# Side-chain swaps in a nanobody designed against NADH-quinone oxidoreductase

The target is NADH-quinone oxidoreductase from Bacteroidota, possibly a single domain of it.

Target sequence: MLNRQELTDIIRAIEPEAQFPEGTQLIEVVVPSEKLFALVEKLKSEPTTAFDYLVDETAVDFLTHMTMVYHLDSTKYRHLIVLKTMLTDRETPAIDSLTSLYPTAEFFEREVFDLFGIRFNNHPNLKRLYMEDDYGYPLRKDFRDEINIIER

Starting nanobody, numbered sequentially rather than by an antibody scheme: QVQLQESGGGLVQAGGSLRLSCAASGRTFSIYSMGWFRQAPGKEREFVTAIFILSGGTNYADSVKGRFTISRDNAKNTAYLQMNSLKPEDTAVYYCAGRVILRGGDLVSSLYWGQGTQVTVSS

Predicted structure:
Amino acid sequence: MLNRQELTDIIRAIEPEAQFPEGTQLIEVVVPSEKLFALVEKLKSEPTTAFDYLVDETAVDFLTHMTMVYHLDSTKYRHLIVLKTMLTDRETPAIDSLTSLYPTAEFFEREVFDLFGIRFNNHPNLKRLYMEDDYGYPLRKDFRDEINIIER
Amino acid sequence: QVQLQESGGGLVQAGGSLRLSCAASGRTFSIYSMGWFRQAPGKEREFVTAIFILSGGTNYADSVKGRFTISRDNAKNTAYLQMNSLKPEDTAVYYCAGRVILRGGDLVSSLYWGQGTQVTVSS
């Protein structure tokens, strides 16, 4: 039952470093990558936010950095938000796993690892989903393969 | 927008078979993976299987290995789930999911869900 301002105020109170880009259809929340797990944990457990549903977990490669993108919703309140965090280390990108909070994160994070090469700390079974171990990460913007599976 | 439409659900006796289909349609897009999740009453949605469209690489949840087979028809943007040796614990709403790259600029992957199809396995 929270409006946009009320939800934003609660999120900012939990994580003062959270930023809220303007002009978006959904509330977008940008946080430092090291703060993501704690924010999500709190948003799930707080009765007034009750973000119990991880709708999607994916990534975008911008060449200079990668951004993790999370869609979180409440099955009780239906107030969908988008969480984003920048991973500036493209050589060894990593972030804490959400598998302890959402069972579906196990699959999403294996898919992101397989396709982008982002590692997830504390994931119980982080291994490639589709590709052999020696294959590259086909959704990275600088990926090249003789077949060129993804064109840009 | 991209839309995913499941079909093929229904009632079947234990030991029987069903074949689910998931067809993707909509604006210009490239699908790079498709899969199935299921949700039984009172339980959280769980992964069943997925396929990477270009390579054909597949993954299966342990509970369905050897009984379920995912396949694809890339020309039709369709994935199929052949479910054999069905058990009462397979009873659930089955959701198709697809990862789509929308054309027209930066590579942006988006997850799309179907509306679900009921599978009921009677004992």

All structures and outcomes described here are computed, and none has been checked by experiment.

## S33N/I101L/D106G

In the starting nanobody, the initial baseline, CDR1 residue Ser33 hydrogen-bonds to target Glu111 and rests against Tyr130. In CDR3, Ile101 packs against target Leu139, and Asp106 forms a salt bridge with target Lys141. Together, the swaps are predicted to diminish binding.

Asn33 adds a hydrogen bond to target Tyr130, but Leu101 only grazes target Ile150, and Gly106 has no charge to offer. These CDR3 losses may outweigh the new bond, and the baseline stands.

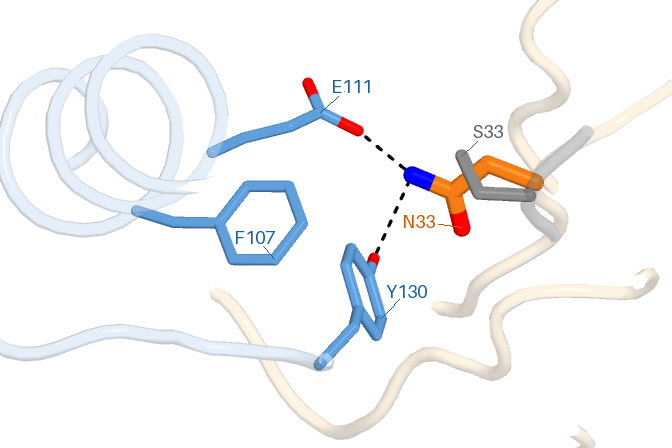
S33N beside target Phe107, Glu111 and Tyr130, with the old side chain gray, the new one orange and target residues blue. Each close-up shows one of several predicted models, with close polar atoms joined by dashes; some don't hold up in repeat predictions, and the text doesn't count them.

## S33H/D106R/S109H

This design enlarges three polar binder residues: Ser33, which meets target Glu111 and Tyr130; Asp106, paired with target Lys141; and CDR3 Ser109, hydrogen-bonded to target Thr58. Binding is predicted to diminish, and the swaps are dropped.

No reliable complex emerges. Arginine may be repelled by the target lysine, and histidine may crowd either serine site, but these effects cannot be separated.

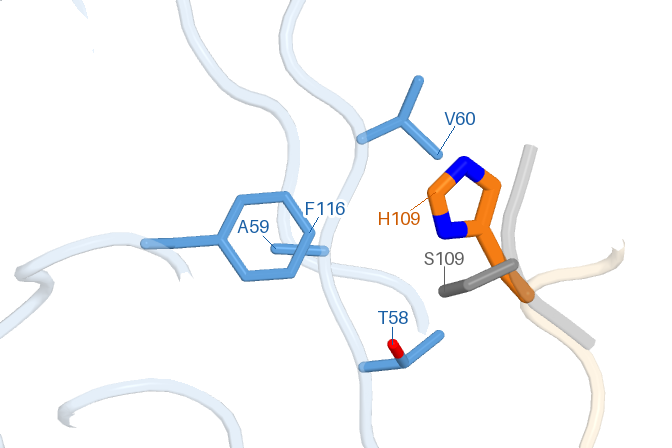
S109H with target Thr58, Val60 and Phe116.

## N59Y

Asn59, in the binder's CDR2, lies against target Leu129. Tyrosine here is predicted to boost binding greatly, and the design becomes the baseline.

Tyr59 retains that contact, packs against target Phe107 and Arg110, and hydrogen-bonds to the arginine. Its ring probably covers surface that asparagine cannot reach, while its hydroxyl finds a polar partner. The nanobody also shifts, moving its Tyr32 from target Leu139 toward Tyr130 and Ile149, so the benefit may extend beyond the swapped site.

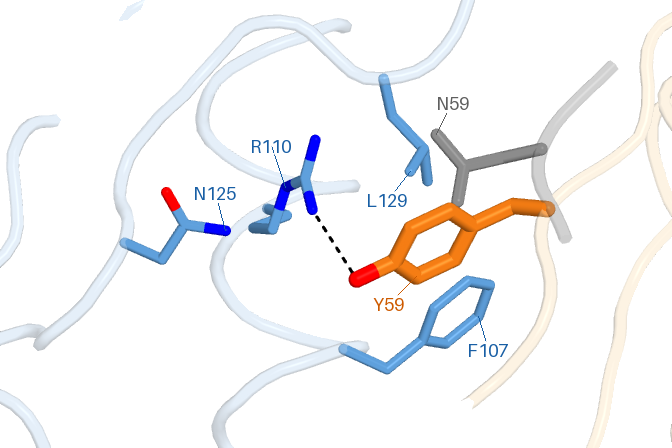
N59Y with target Phe107, Arg110 and Leu129.

## L54F/I101P/S110T

The binder's CDR2 Leu54 touches target Asn148 and Ile149. In CDR3, Ile101 lies against target Leu139 and Ile150, while Ser110 brushes target Asp56. The prediction for this design is sharply diminished binding, so the baseline is retained.

Phe54 meets target Ile150, Pro101 has no lasting partner, and Thr110 remains peripheral. The nanobody is repositioned and loses the salt bridge from its Asp106 to target Lys141. Proline's constrained backbone may distort CDR3, although the larger ring at 54 could also drive the movement.

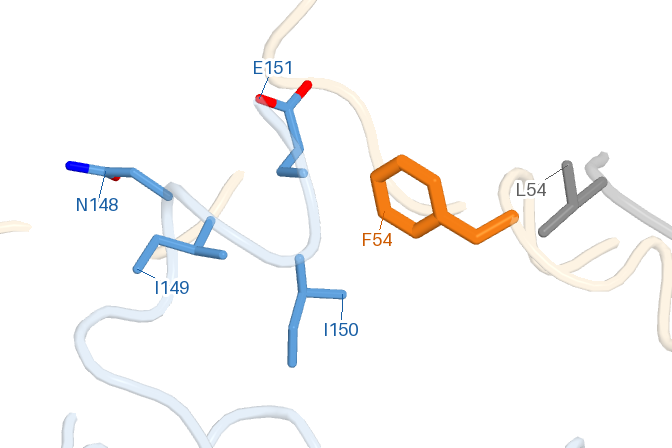
L54F with target Asn148, Ile149 and Ile150.

## F52L/R99N/S109T

Phe52, in the binder's CDR2, packs against target Tyr130 and Ile149. CDR3 Arg99 forms salt bridges with target Asp56 and Glu111, and Ser109 hydrogen-bonds to target Thr58. Swapping all three is predicted to diminish binding severely, and none is kept.

The model finds no dependable placement. Asparagine is too short to mimic arginine and lacks its charge, making position 99 a plausible cause, though the other swaps may contribute.

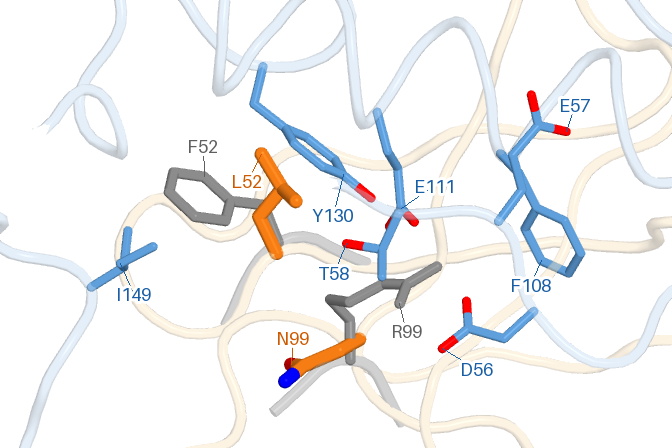
R99N and F52L laid onto the baseline pose, with target Asp56, Glu111, Tyr130 and Ile149.

## Y32S/F52Y/S109T

The binder's CDR1 Tyr32 hydrogen-bonds to target Glu111 and contacts Leu115, Tyr130 and Ile149. Binder Phe52 shares the last two partners, while Ser109 engages target Thr58. This combination is expected to diminish binding greatly, leaving the baseline in place.

No trustworthy pose is obtained. Serine at 32 would give up a broad aromatic surface, which could explain the loss. However, S109T appears in both this design and the preceding one, so even that conservative swap remains suspect.

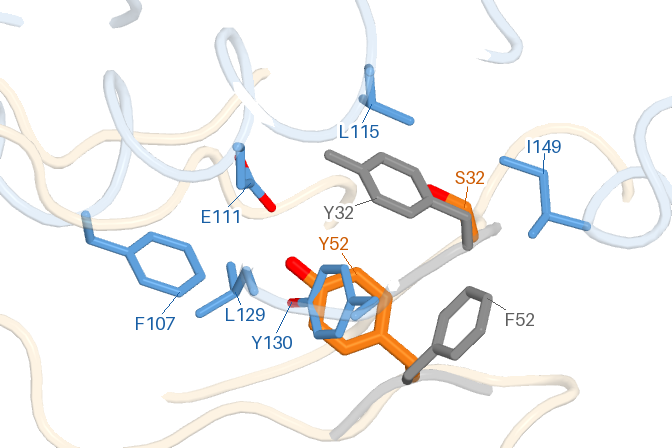
Y32S and F52Y laid onto the baseline pose, with target Glu111, Leu115, Tyr130 and Ile149.

## L107I

The binder's CDR3 Leu107 sits against target Leu139. Its isomer, isoleucine, is predicted to boost binding and is carried into the new baseline.

Ile107 has the same partner, while binder Ser33 loses its hydrogen bond to target Glu111, so the contacts do not explain the gain. Branching closer to the backbone may steady the loop or improve the hydrophobic fit.

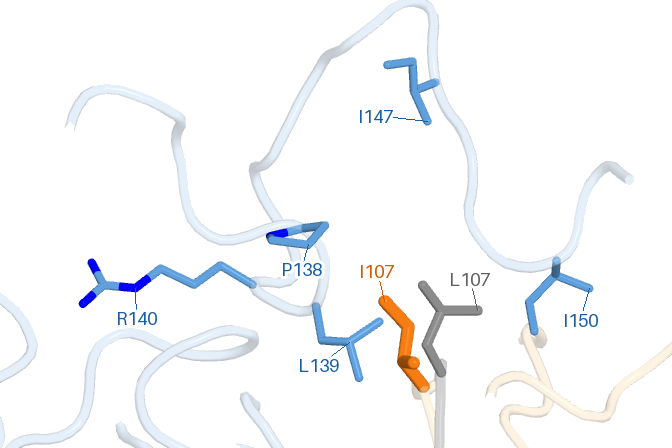
L107I with target Pro138, Leu139 and Ile150.

## G57T/G105D/S109G

The binder's CDR2 Gly57 has no consistent partner, CDR3 Gly105 skims target Lys141, and Ser109 hydrogen-bonds to target Thr58. A steep drop in binding is predicted for these swaps, and the baseline holds.

Thr57 reaches target Tyr130, but Asp105 makes no stable contact and Gly109 loses the hydrogen bond. Binder Ile101 also leaves target Leu139. A looser CDR3 may be responsible, or threonine may strain a backbone suited to glycine.

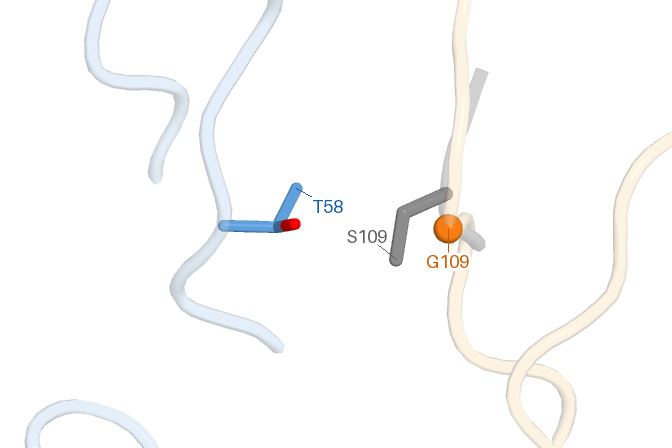
S109G beside target Thr58.

## R103P/S109F/L111M

Within the binder's CDR3, Arg103 lightly touches target Ile149 and Ile150, and Ser109 bonds to target Thr58. Leu111 packs against target Asp56 and Phe108, with a backbone hydrogen bond to the aspartate. The design is predicted to diminish binding and is set aside.

Met111 preserves the leucine's contacts. Phe109 bonds to target Thr58 through its backbone and spreads over Glu111, Leu115, Phe116 and Leu139, whereas Pro103 has no regular partner. The added packing may be offset by loop strain or by crowding of the target glutamate.

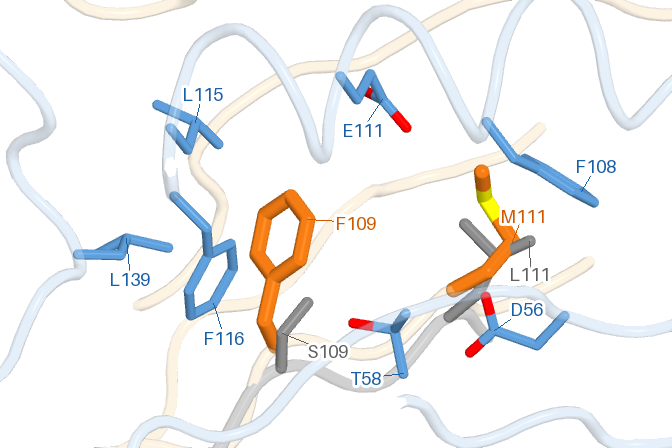
S109F and L111M with target Asp56, Thr58, Phe108, Leu115 and Phe116.

## A50F/R99K/D106Y

The binder's CDR2 Ala50 lies against target Phe107, and Arg99 pairs with target Asp56 and Glu111. Binder Asp106 touches target Phe62 and pairs with Lys141. Predicted binding is greatly diminished by these swaps, so the baseline is unchanged.

The complex cannot be placed with confidence. Phenylalanine may not fit the alanine's space, lysine lacks arginine's broad hydrogen-bonding head, and tyrosine cannot form a salt bridge. Any of these could matter.

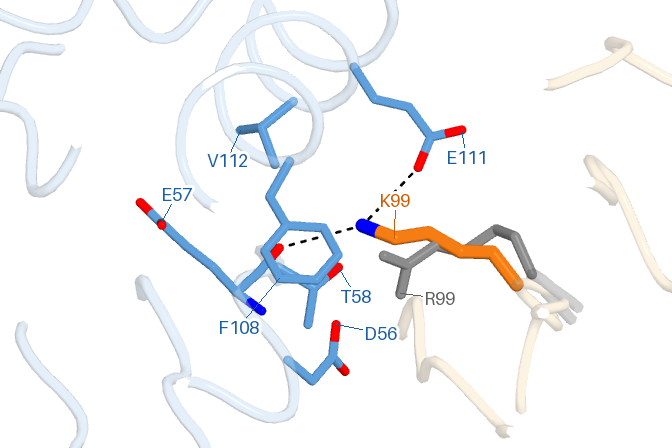
R99K with target Asp56, Glu57 and Glu111.

## F52E

In the current baseline, binder Phe52 packs against target Tyr130. Glutamate, introduced alone, is predicted to diminish binding sharply and is not adopted here.

No credible pose results. Trading an aromatic ring for a charge that is costly to shield from water may be unfavorable in this particular sequence background.

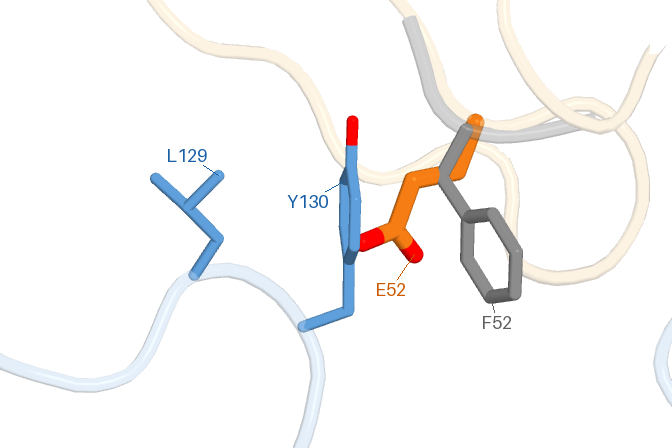
F52E laid onto the baseline pose, with target Leu129 and Tyr130.

## G105D

The binder's Gly105 makes only glancing contact with target Lys141. With aspartate, predicted binding is essentially unchanged, and the baseline stays.

Asp105 hydrogen-bonds to that lysine through its backbone, without forming a salt bridge. An exposed bond probably gains little over bonding to water. The result also suggests that this swap alone does not account for the loss with G57T/G105D/S109G.

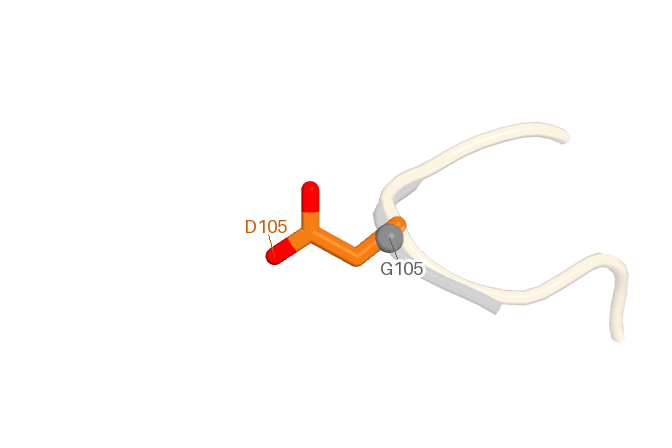
G105D, with no target residue near enough to be drawn.

## R99G

This swap removes the side chain of binder Arg99, which forms salt bridges with target Asp56 and Glu111. It is predicted to diminish binding drastically, and arginine is retained.

The model gives no reliable arrangement. Because the swap is isolated, the loss can be assigned to position 99. The acidic patch probably needs arginine's charge and reach, in keeping with the designs containing asparagine or lysine there.

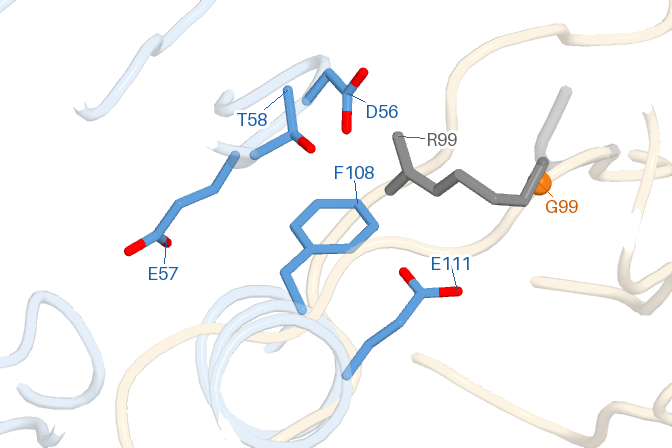
R99G laid onto the baseline pose, with target Asp56, Thr58 and Glu111.

## S33G

Binder Ser33 now only brushes target Glu111 and Tyr130. Glycine in its place is predicted to diminish binding greatly, so serine stays.

No convincing pose is found, an effect that such light contacts do not explain. Serine may help hold the end of CDR1 in shape, where glycine would permit too much movement.

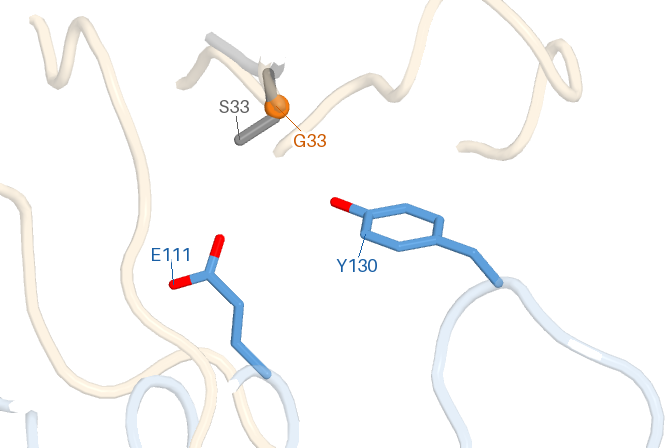
S33G laid onto the baseline pose, with target Glu111 and Tyr130.

## F52E/L102R/G105D

Binder Phe52 rests on target Tyr130, while CDR3 Leu102 and Gly105 graze target Ile150 and Lys141, respectively. Jointly, these swaps are predicted to boost binding, and all three enter the baseline.

Glu52 still packs against target Tyr130, Arg102 just reaches target Arg152, and Asp105 makes its backbone hydrogen bond to target Lys141. These contacts hardly explain the gain, given that F52E alone is strongly unfavorable and G105D alone is neutral. Arg102 may offset the added negative charge or alter the loop, but it is never tried alone, so the credit belongs to the combination.

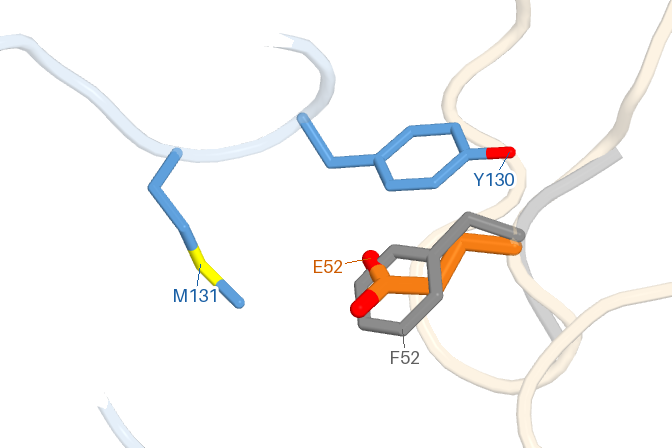
F52E with target Tyr130 and Met131.

## E52I

The binder's Glu52 lies against target Tyr130. A swap to isoleucine is expected to diminish binding, and glutamate is kept.

Ile52 touches the same residue, so the contacts offer no explanation. Its branched shape or lack of charge may suit this background poorly. Greater hydrophobicity alone does not appear to help at this site.

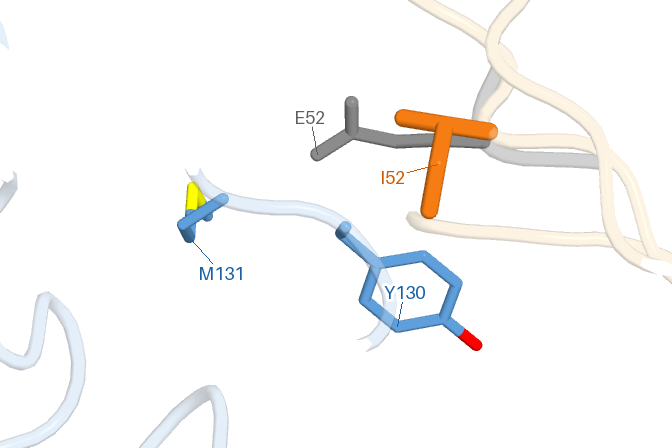
E52I with target Tyr130 and Met131.

## Y59N/I107L/L111Y

Binder Tyr59 contacts target Phe107, Arg110 and Leu129, and binder Ile107 meets target Leu139; both revert to their starting residues. Binder Leu111, against target Asp56 and Phe108, becomes tyrosine. The model predicts diminished binding, and the baseline stands.

Asn59 retains only target Leu129, although Leu107 adds target Ile150 and Tyr111 adds target Phe107. The nanobody's framework also loses contacts with target Lys44, Tyr53 and Phe108. Undoing two favorable swaps probably explains the decline, leaving the effect of L111Y uncertain.

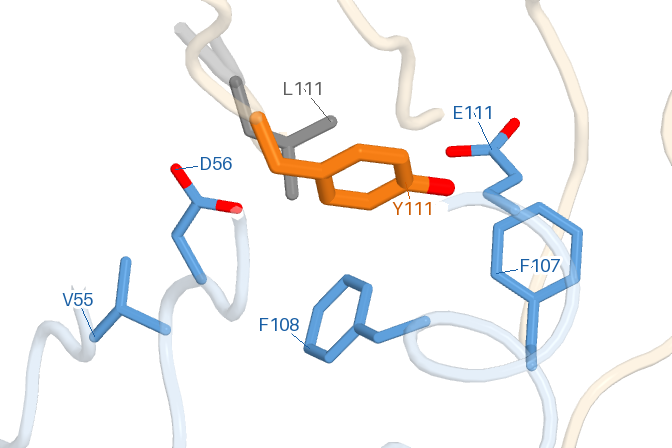
L111Y with target Asp56, Phe107 and Phe108.

## The resulting design and the target's preferences

The best design overall carries F52E/N59Y/L102R/G105D/L107I. It has a confidently modelled interface and is predicted to bind far more strongly than the starting nanobody.

Final sequence: QVQLQESGGGLVQAGGSLRLSCAASGRTFSIYSMGWFRQAPGKEREFVTAIEILSGGTYYADSVKGRFTISRDNAKNTAYLQMNSLKPEDTAVYYCAGRVIRRGDDIVSSLYWGQGTQVTVSS

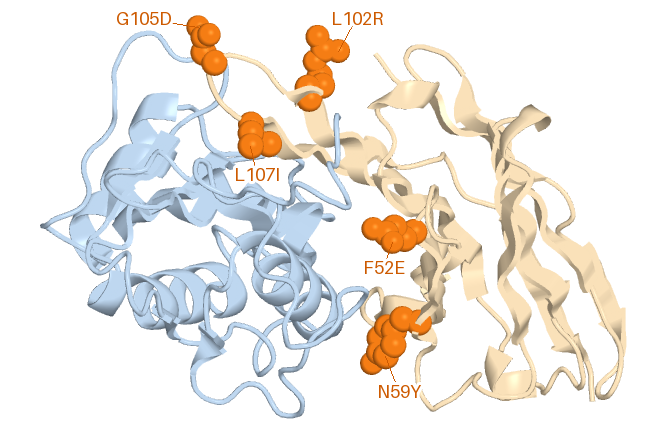
The whole final complex, with the target pale blue, the binder pale orange and side chains that differ from the start as orange spheres.

The predictions favor arginine at binder position 99, facing target Asp56 and Glu111, and tyrosine at 59, covering target Phe107 and Leu129 while bonding to Arg110. Isoleucine is preferred to leucine at 107, against target Leu139, and serine to glycine at 33. Each preference is supported by a single swap.

With less direct evidence, they favor keeping the binder's Tyr32 against target Leu115 and Tyr130, hydrophobic Ile101 against target Leu139, acidic Asp106 beside target Lys141, and small, polar Ser109 beside target Thr58. Binder Phe37, Phe47, Ala50 and Leu111 supply nonpolar cover for the helical patch around target Phe107 and Phe108. Glutamate at binder position 52 is favored only in the company of Arg102 and Asp105.

The predictions argue against removing the binder's Arg99, placing glycine at 33 or introducing Glu52 alone, and more tentatively against proline at 101 or 103 and bulky residues at 50 or 109. Extra contacts are not sufficient by themselves: the favored designs keep the charge pairs intact while fitting the neighboring hydrophobic surface.